# Designing a nanobody against PqqD

The target is bacterial pyrroloquinoline quinone biosynthesis protein PqqD.

Target sequence: MDPTPTGTTRTTSGTRPFVEVSGTDRPRLARHVRLAYSRTRQRPVLLHPETVVVLNGSGAEILKLCDGRHTVAEIMAELGTRYESVPDDQVRRFLARLVARRWVELADG

Starting nanobody, numbered sequentially along the chain: QLQLVESGGGLVQAGGSMRLSCAASRNSGIDGMGWHRQAPGKQRELVAKIGAFKTTYADSVKGRFTISRDNTKNTVYLQMNSLKVEDTAVYYCAATEDFFGNDYWGQGTQVTVSS

Co-folded model of the target and the binder:
Amino acid sequence: MDPTPTGTTRTTSGTRPFVEVSGTDRPRLARHVRLAYSRTRQRPVLLHPETVVVLNGSGAEILKLCDGRHTVAEIMAELGTRYESVPDDQVRRFLARLVARRWVELADG
Amino acid sequence: QLQLVESGGGLVQAGGSMRLSCAASRNSGIDGMGWHRQAPGKQRELVAKIGAFKTTYADSVKGRFTISRDNTKNTVYLQMNSLKVEDTAVYYCAATEDFFGNDYWGQGTQVTVSS
């Protein structure tokens, strides 16, 4: 019950106008969001009923690990076994932007 | 707004070497930088990229071209050795930001390889 901040501004509601993502958060795609490959765009995408967000390949690799069971720290470690370099701050910013837009949800650690 | 400034292109004989440079106008937000090229009548193709996690080369340039990055200057370089006539193209610097599919492009620099 004493984890470091969970990426909120000390609220427990889930409203997050300015989102922080911590290493103990467990990100997952929101229930109405899918990661897919767009043949028309030849790019990975996040699909929502009314909108599409285009990703690059690295963005897609991050989101494949967002299953609600891995912490952010575990995602970074897994990426580190596959790649020589993992930019932690940039990955956290990416997840925070998606949380703010409700494409990704966080579970407490 | 992110701007990319290329330099280093020109004319070179086959078998020669050339180095391209690309400087980004800011450091923050970039998750990858690299080079594409477009020969007359062909589609633009990836040449080399230092992405957030890995470095990638087109099969046609492996062993001949080397991409590198100076983190202190936010500059990427393409060292091109053993140049062939088929390497003749406009070379474009590209950058990606924040893991999304928005790309930034330079104006391009002509590389011409003569036999």

All structures and outcomes described here are computed predictions, and none comes from an experiment.

## The nonpolar contacts of CDR2 and CDR3

Q: Trial 1 makes Phe53Trp/Thr96Leu in the nanobody's CDR2 and CDR3 loops. How does it compare with the starting design?

A: It is a poorer predicted binder. Binder Phe53 originally nestles among target Ser58, Ile62, Leu79, Tyr83, Val86 and Pro87, while Thr96 just brushes target Asn56. Tryptophan may be too bulky for that largely nonpolar pocket, but the variant cannot be placed reliably, and either mutation could be responsible.

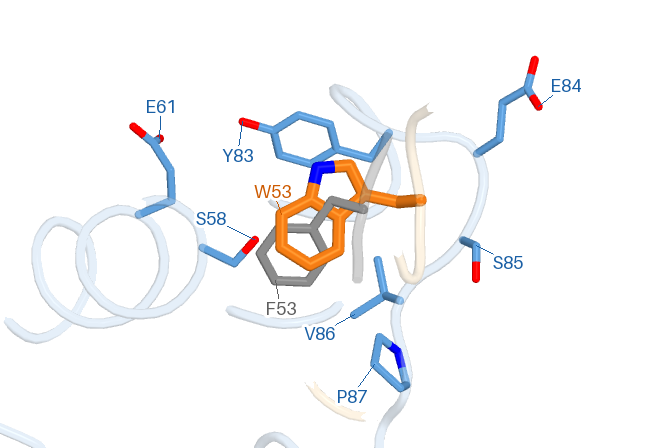
Phe53Trp overlaid on the earlier pose near target Ser58, Tyr83 and Pro87, with the old side chain gray, the new one orange and target residues blue. The close-ups each come from a single predicted structure, whose polar contacts are dashed; the description keeps to bonds found in a majority of the models.

Q: What does Phe100Gln, in CDR3, do in trial 2?

A: It comes out far behind the starting design in the prediction. The binder's phenyl ring rests against target Val53, Leu55, Phe94 and Leu98, and with glutamine no dependable binding mode emerges. A polar amide is probably a poor partner for this greasy patch.

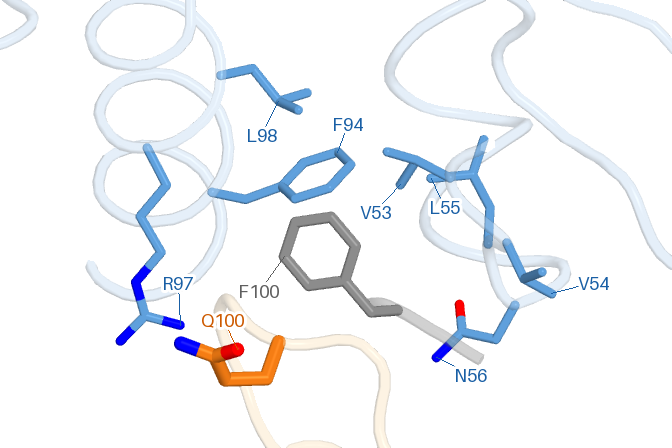
Phe100Gln superimposed on the earlier pose, beside target Val53, Leu55, Phe94 and Leu98.

Q: Trial 3 combines Phe53Trp/Asp98His, in CDR2 and CDR3. What follows?

A: The pair is computed to be unfavorable, so the starting design stays. Binder Asp98 forms a salt bridge with target Arg97, which a mostly neutral histidine is unlikely to replace. The new contacts are uncertain. Both variants carrying Trp53 fall behind, which casts suspicion on the larger ring without isolating its effect.

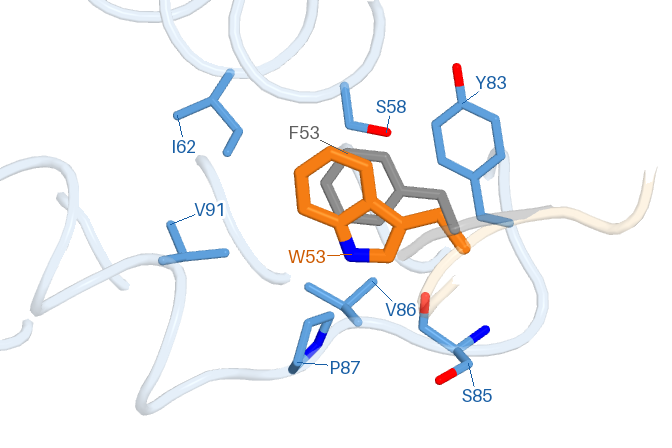
Phe53Trp laid over the earlier pose, among target Ser58, Ile62, Tyr83 and Pro87.

Q: How does Asp31Ile/Phe100Ile, spanning CDR1 and CDR3, fare in trial 4?

A: It comes out behind in the prediction. Isoleucine cannot make the side-chain hydrogen bond that binder Asp31 offers target Asn56. At position 100 it remains nonpolar, but its branching next to the backbone may fit poorly. With no trustworthy placement of the variant, both explanations are tentative.

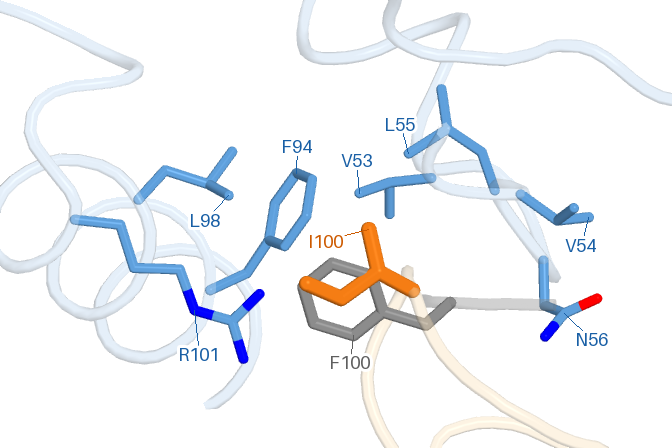
Phe100Ile with target Val53, Leu55, Phe94 and Leu98.

Q: Trial 5 changes the same loops with Gly29Asn/Phe100Leu. What is the result?

A: This is a better predicted binder, and both mutations are carried forward in the best design so far. Where Gly29 only grazes target Gln90, Asn29 hydrogen-bonds to target Arg93. Binder Thr96 also gains a hydrogen bond to target Asn56.

Leu100 sits more lightly than phenylalanine, skimming target Val53, Val54, Leu55, Asn56 and Phe94. The new hydrogen bonds may outweigh the looser packing, or leucine may let the loop settle differently. Neither mutation can be credited alone.

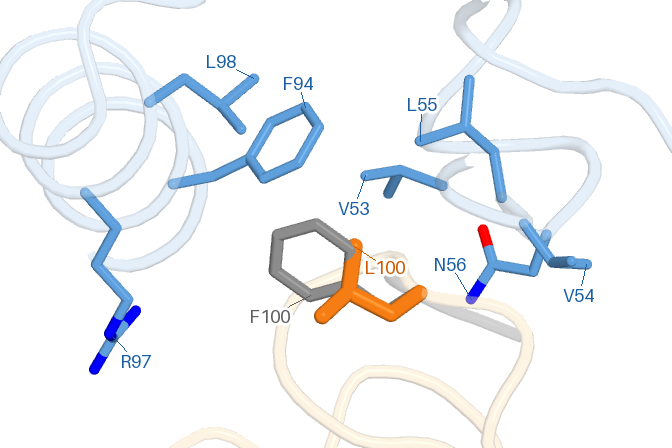
Phe100Leu beside target Val53, Val54, Leu55, Asn56 and Phe94.

## CDR3 along the target's strand and helices

Q: Trial 6 introduces Asp98Leu. How does it compare with the best design so far?

A: It is computed to be strongly unfavorable. Binder Asp98 lies against target Arg97 and pairs with its positive charge. Leucine is similar in shape but uncharged, and the variant finds no convincing position on the target. The lost salt bridge is the likely cause.

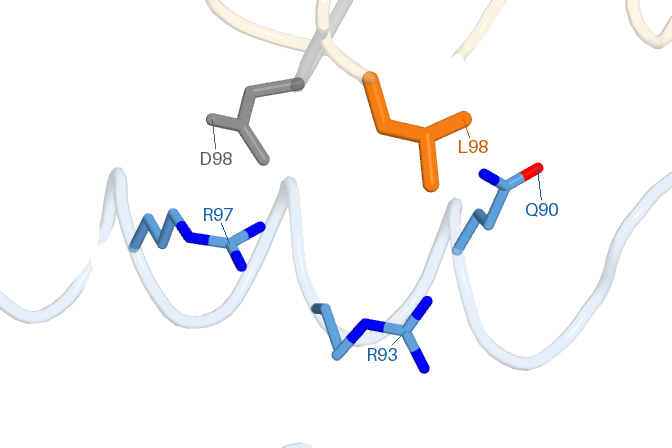
Asp98Leu overlaid on the earlier pose, near target Gln90, Arg93 and Arg97.

Q: What happens with Gly101Arg in trial 7?

A: The variant is a much poorer predicted binder. The backbone of binder Gly101 hydrogen-bonds to target Arg43 and to the backbone of target Val54, in a strand. Arginine's own contacts are unresolved, but it plausibly crowds this close approach and brings positive charge next to Arg43.

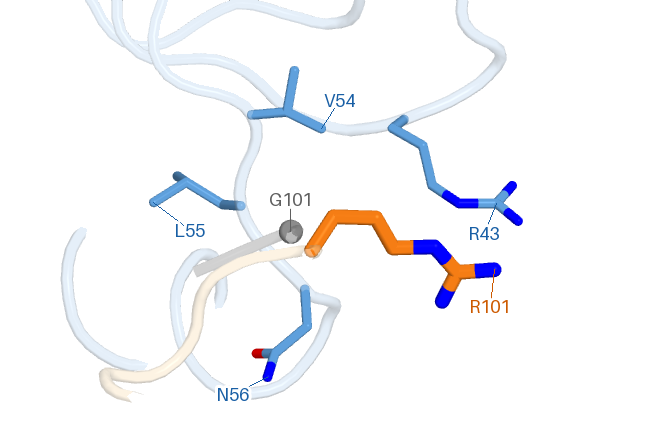
Gly101Arg with target Arg43, Val54, Leu55 and Asn56.

Q: Trial 8 joins a CDR1 mutation to one in CDR3, Ile30Pro/Phe99Leu. Where does it land?

A: It lands far behind in the prediction, without a reliable bound arrangement. Binder Phe99 fits among target Ser58, Gly59, Ile62, Gln90, Val91 and Phe94, and shares a backbone hydrogen bond with target Asn56. Leucine may underfill that pocket, while proline may distort the backbone through which Ile30 hydrogen-bonds to target Gln90.

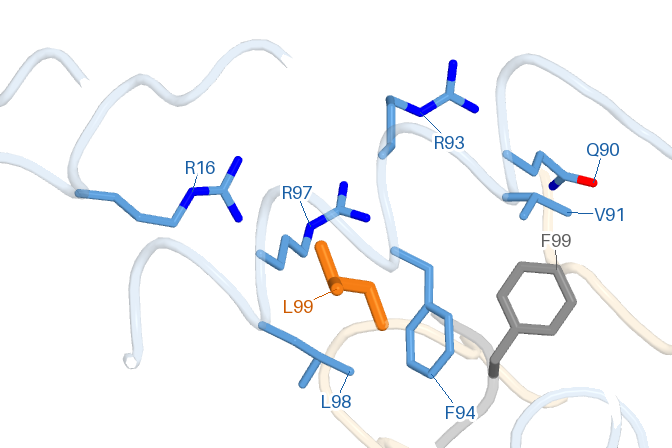
Phe99Leu superimposed on the earlier pose, near target Gln90, Val91 and Phe94.

Q: What is the effect of Asp98Glu/Phe99Asp in trial 9?

A: The pair is computed to be highly unfavorable. Glutamate keeps the charge that suits target Arg97, though with a longer reach, whereas aspartate puts a charge where Phe99 occupies a mostly nonpolar pocket. The second change looks more damaging chemically, but the two are tested together and the complex is too uncertain to confirm it.

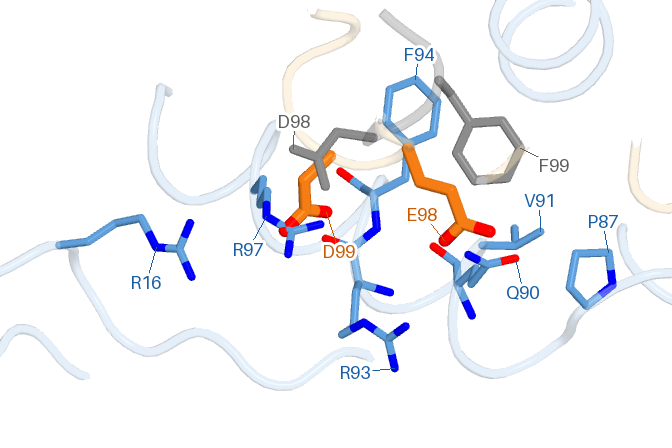
Asp98Glu/Phe99Asp laid over the earlier pose, with target Gln90, Val91, Phe94 and Arg97.

Q: And Phe99Glu/Gly101Ala, in trial 10?

A: This is a far poorer predicted binder, with no well-defined docking. Burying glutamate in place of Phe99 would probably be costly, because a carboxylate must shed its water. Alanine also adds a methyl group where the binder's backbone meets target Val54, so both mutations may contribute.

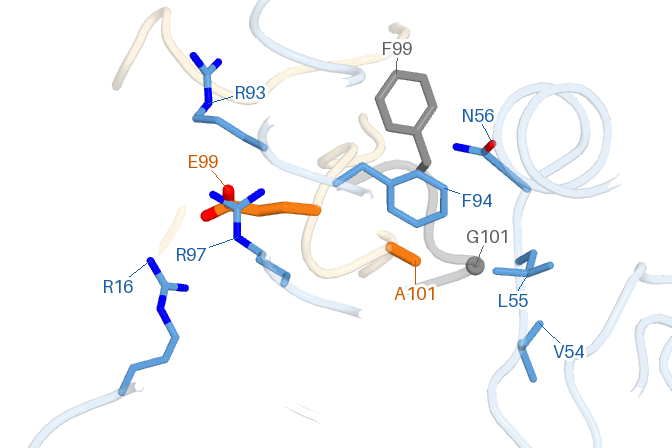
Phe99Glu/Gly101Ala overlaid on the earlier pose, near target Val54, Asn56 and Phe94.

Q: Trial 11 makes Thr96Glu, near the start of CDR3. How does it fare?

A: It comes out ahead in the prediction, and Glu96 joins Asn29 and Leu100 in the best design so far. Threonine hydrogen-bonds to target Asn56. Glutamate also does so, lies closely against that residue and adds a salt bridge with target Arg43. Its length and negative charge apparently let it serve both partners.

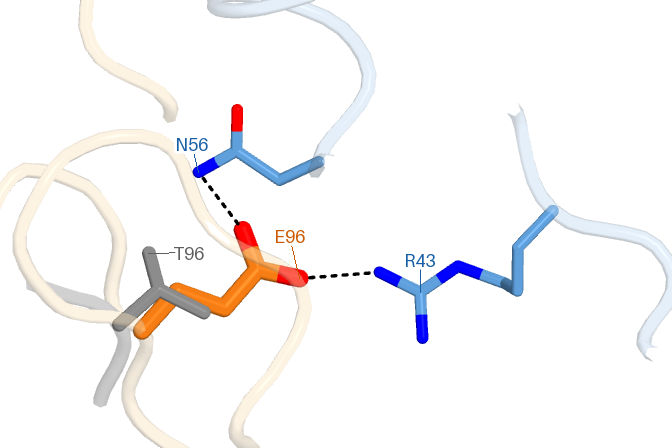
Thr96Glu with target Arg43 and Asn56.

## CDR1 and the flanks of the interface

Q: What does Asn29Phe/Leu100Val do in trial 12?

A: It is computed to be very unfavorable. In the best design so far, Asn29 now only brushes target Gln90, Arg93 and Arg97, and Leu100 still touches its patch lightly. These faint contacts do not explain so large a drop, and the variant's placement is unreliable. Phenylalanine may suit the polar surroundings poorly, or valine may be too short or awkwardly branched.

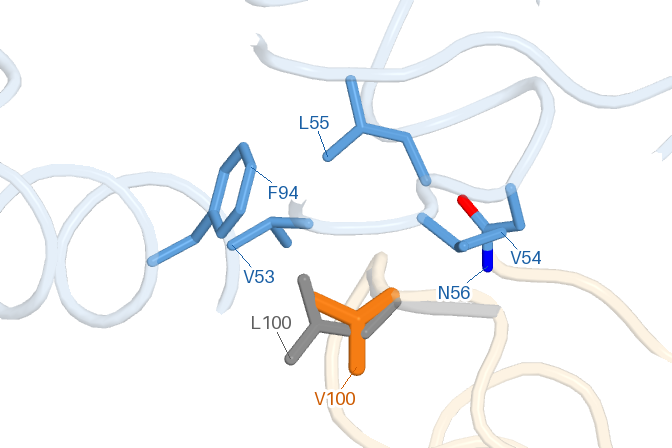
Leu100Val beside target Val53, Leu55 and Phe94.

Q: Trial 13 tests Ile30Asn, in CDR1. What is the outcome?

A: It is a poorer predicted binder. The backbone of Ile30 hydrogen-bonds to target Gln90, whereas Asn30 keeps no consistent contact with the target. Since the lost bond involves the main chain, isoleucine may help indirectly by holding the loop in shape.

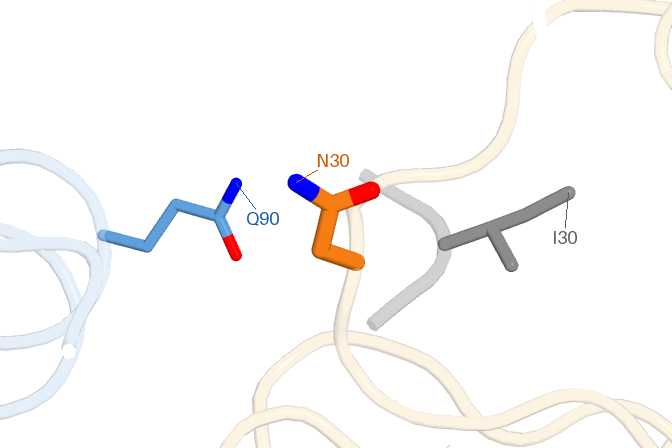
Ile30Asn near target Gln90, with the earlier binder superimposed on the new pose.

Q: How does Glu97Met, in CDR3, compare in trial 14?

A: It comes out about level in the prediction and is not adopted. Neither glutamate nor methionine at binder position 97 makes lasting contact with the target, which probably explains why removing the charge matters so little.

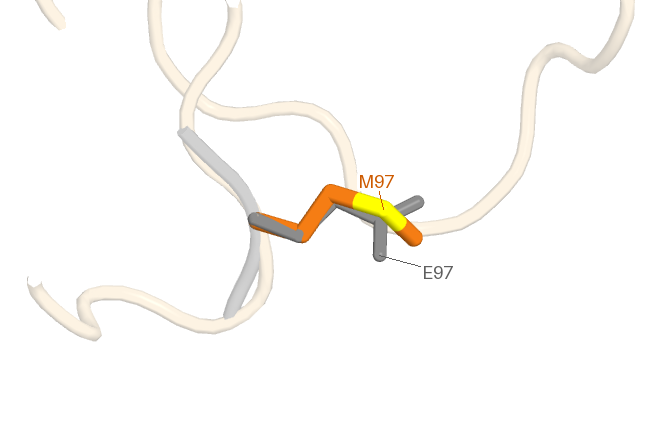
Glu97Met, with no target residue near enough to be drawn.

## The strand edge and the neighboring pockets

Q: Trial 15 makes Ala52Leu/Gly101Ala, in CDR2 and CDR3. What results?

A: The variant falls far behind in the prediction. Leu52 presses against target Pro87, which Ala52 only grazes in the best design so far. Ala101 keeps the backbone hydrogen bond to target Val54 and adds packing against it and target Arg43.

Elsewhere, however, binder Ile30 loses its hydrogen bond to target Gln90, and binder Phe53 loses its packing against Pro87. The added bulk, at one position or both, seems to gain local contacts by displacing more useful ones.

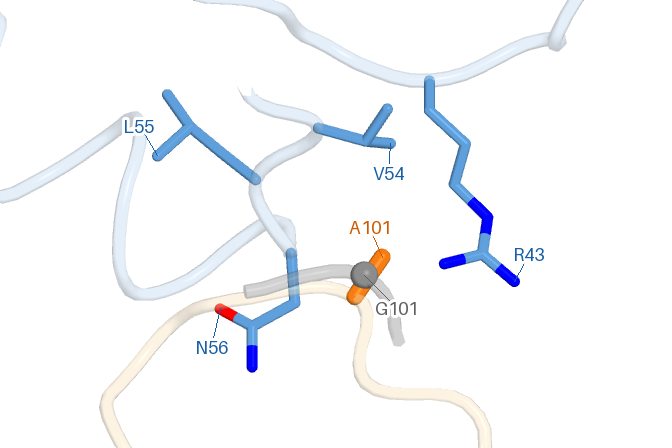
Gly101Ala with target Arg43, Val54, Leu55 and Asn56.

Q: What does Phe99Gln, in CDR3, do in trial 16?

A: It gives a much poorer predicted binder that cannot be positioned with confidence. The mutation removes the ring that sits against target Ile62, Val91 and Phe94. Because it is made alone, it shows that the prediction depends on this side chain. Along with the leucine, aspartate and glutamate variants, it suggests a pocket suited to a large nonpolar ring.

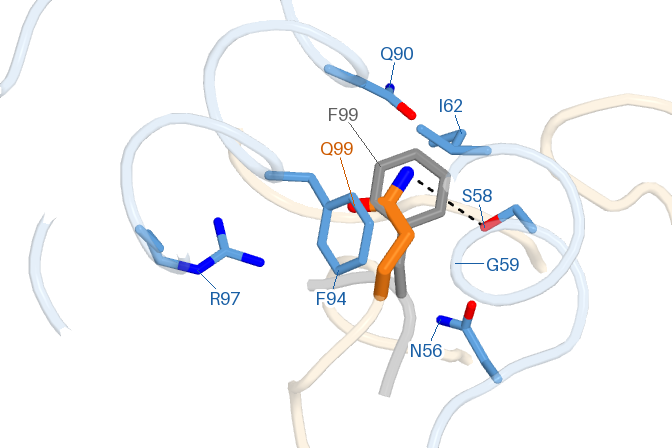
Phe99Gln among target Asn56, Ser58, Gly59, Ile62, Gln90 and Phe94.

## The whole interface

The best design overall comes from trial 11 and carries Gly29Asn/Thr96Glu/Phe100Leu. It is a far better predicted binder than the starting nanobody, and its interface is modelled with moderate confidence.

Final sequence: QLQLVESGGGLVQAGGSMRLSCAASRNSNIDGMGWHRQAPGKQRELVAKIGAFKTTYADSVKGRFTISRDNTKNTVYLQMNSLKVEDTAVYYCAAEEDFLGNDYWGQGTQVTVSS

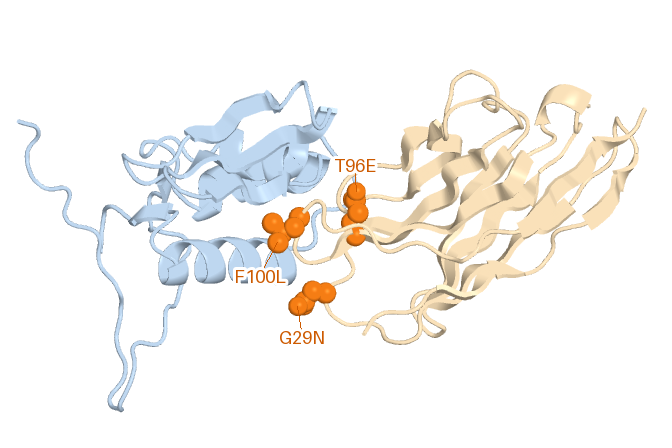
The final complex, with the target pale blue, the binder pale orange and side chains that differ from the start shown as orange spheres.

The predictions favor two phenylalanines as the binder's nonpolar anchors: Phe99 against target Ile62, Val91 and Phe94, and Phe53 in the pocket lined by target Leu79, Tyr83, Val86 and Pro87. Binder Lys54 also leans on Tyr83. Position 100 appears to need a nonpolar side chain, with leucine favored when accompanied by Asn29.

Around these anchors, the predictions favor acidic binder residues: Asp98 for target Arg97, Glu96 and Asp103 for target Arg43, and Asp31 and Glu96 for target Asn56. They also favor preserving the backbone hydrogen bonds of Ile30, Phe99 and Gly101, while binder position 97 seems more tolerant.

The changes they most clearly disfavor are polar side chains at binder positions 99 and 100, loss of the charge at 98, asparagine at 30 and a large residue at 101. Extra bulk at 52 or 53, and isoleucine or valine at 100, also look risky, although that evidence comes only from paired mutations.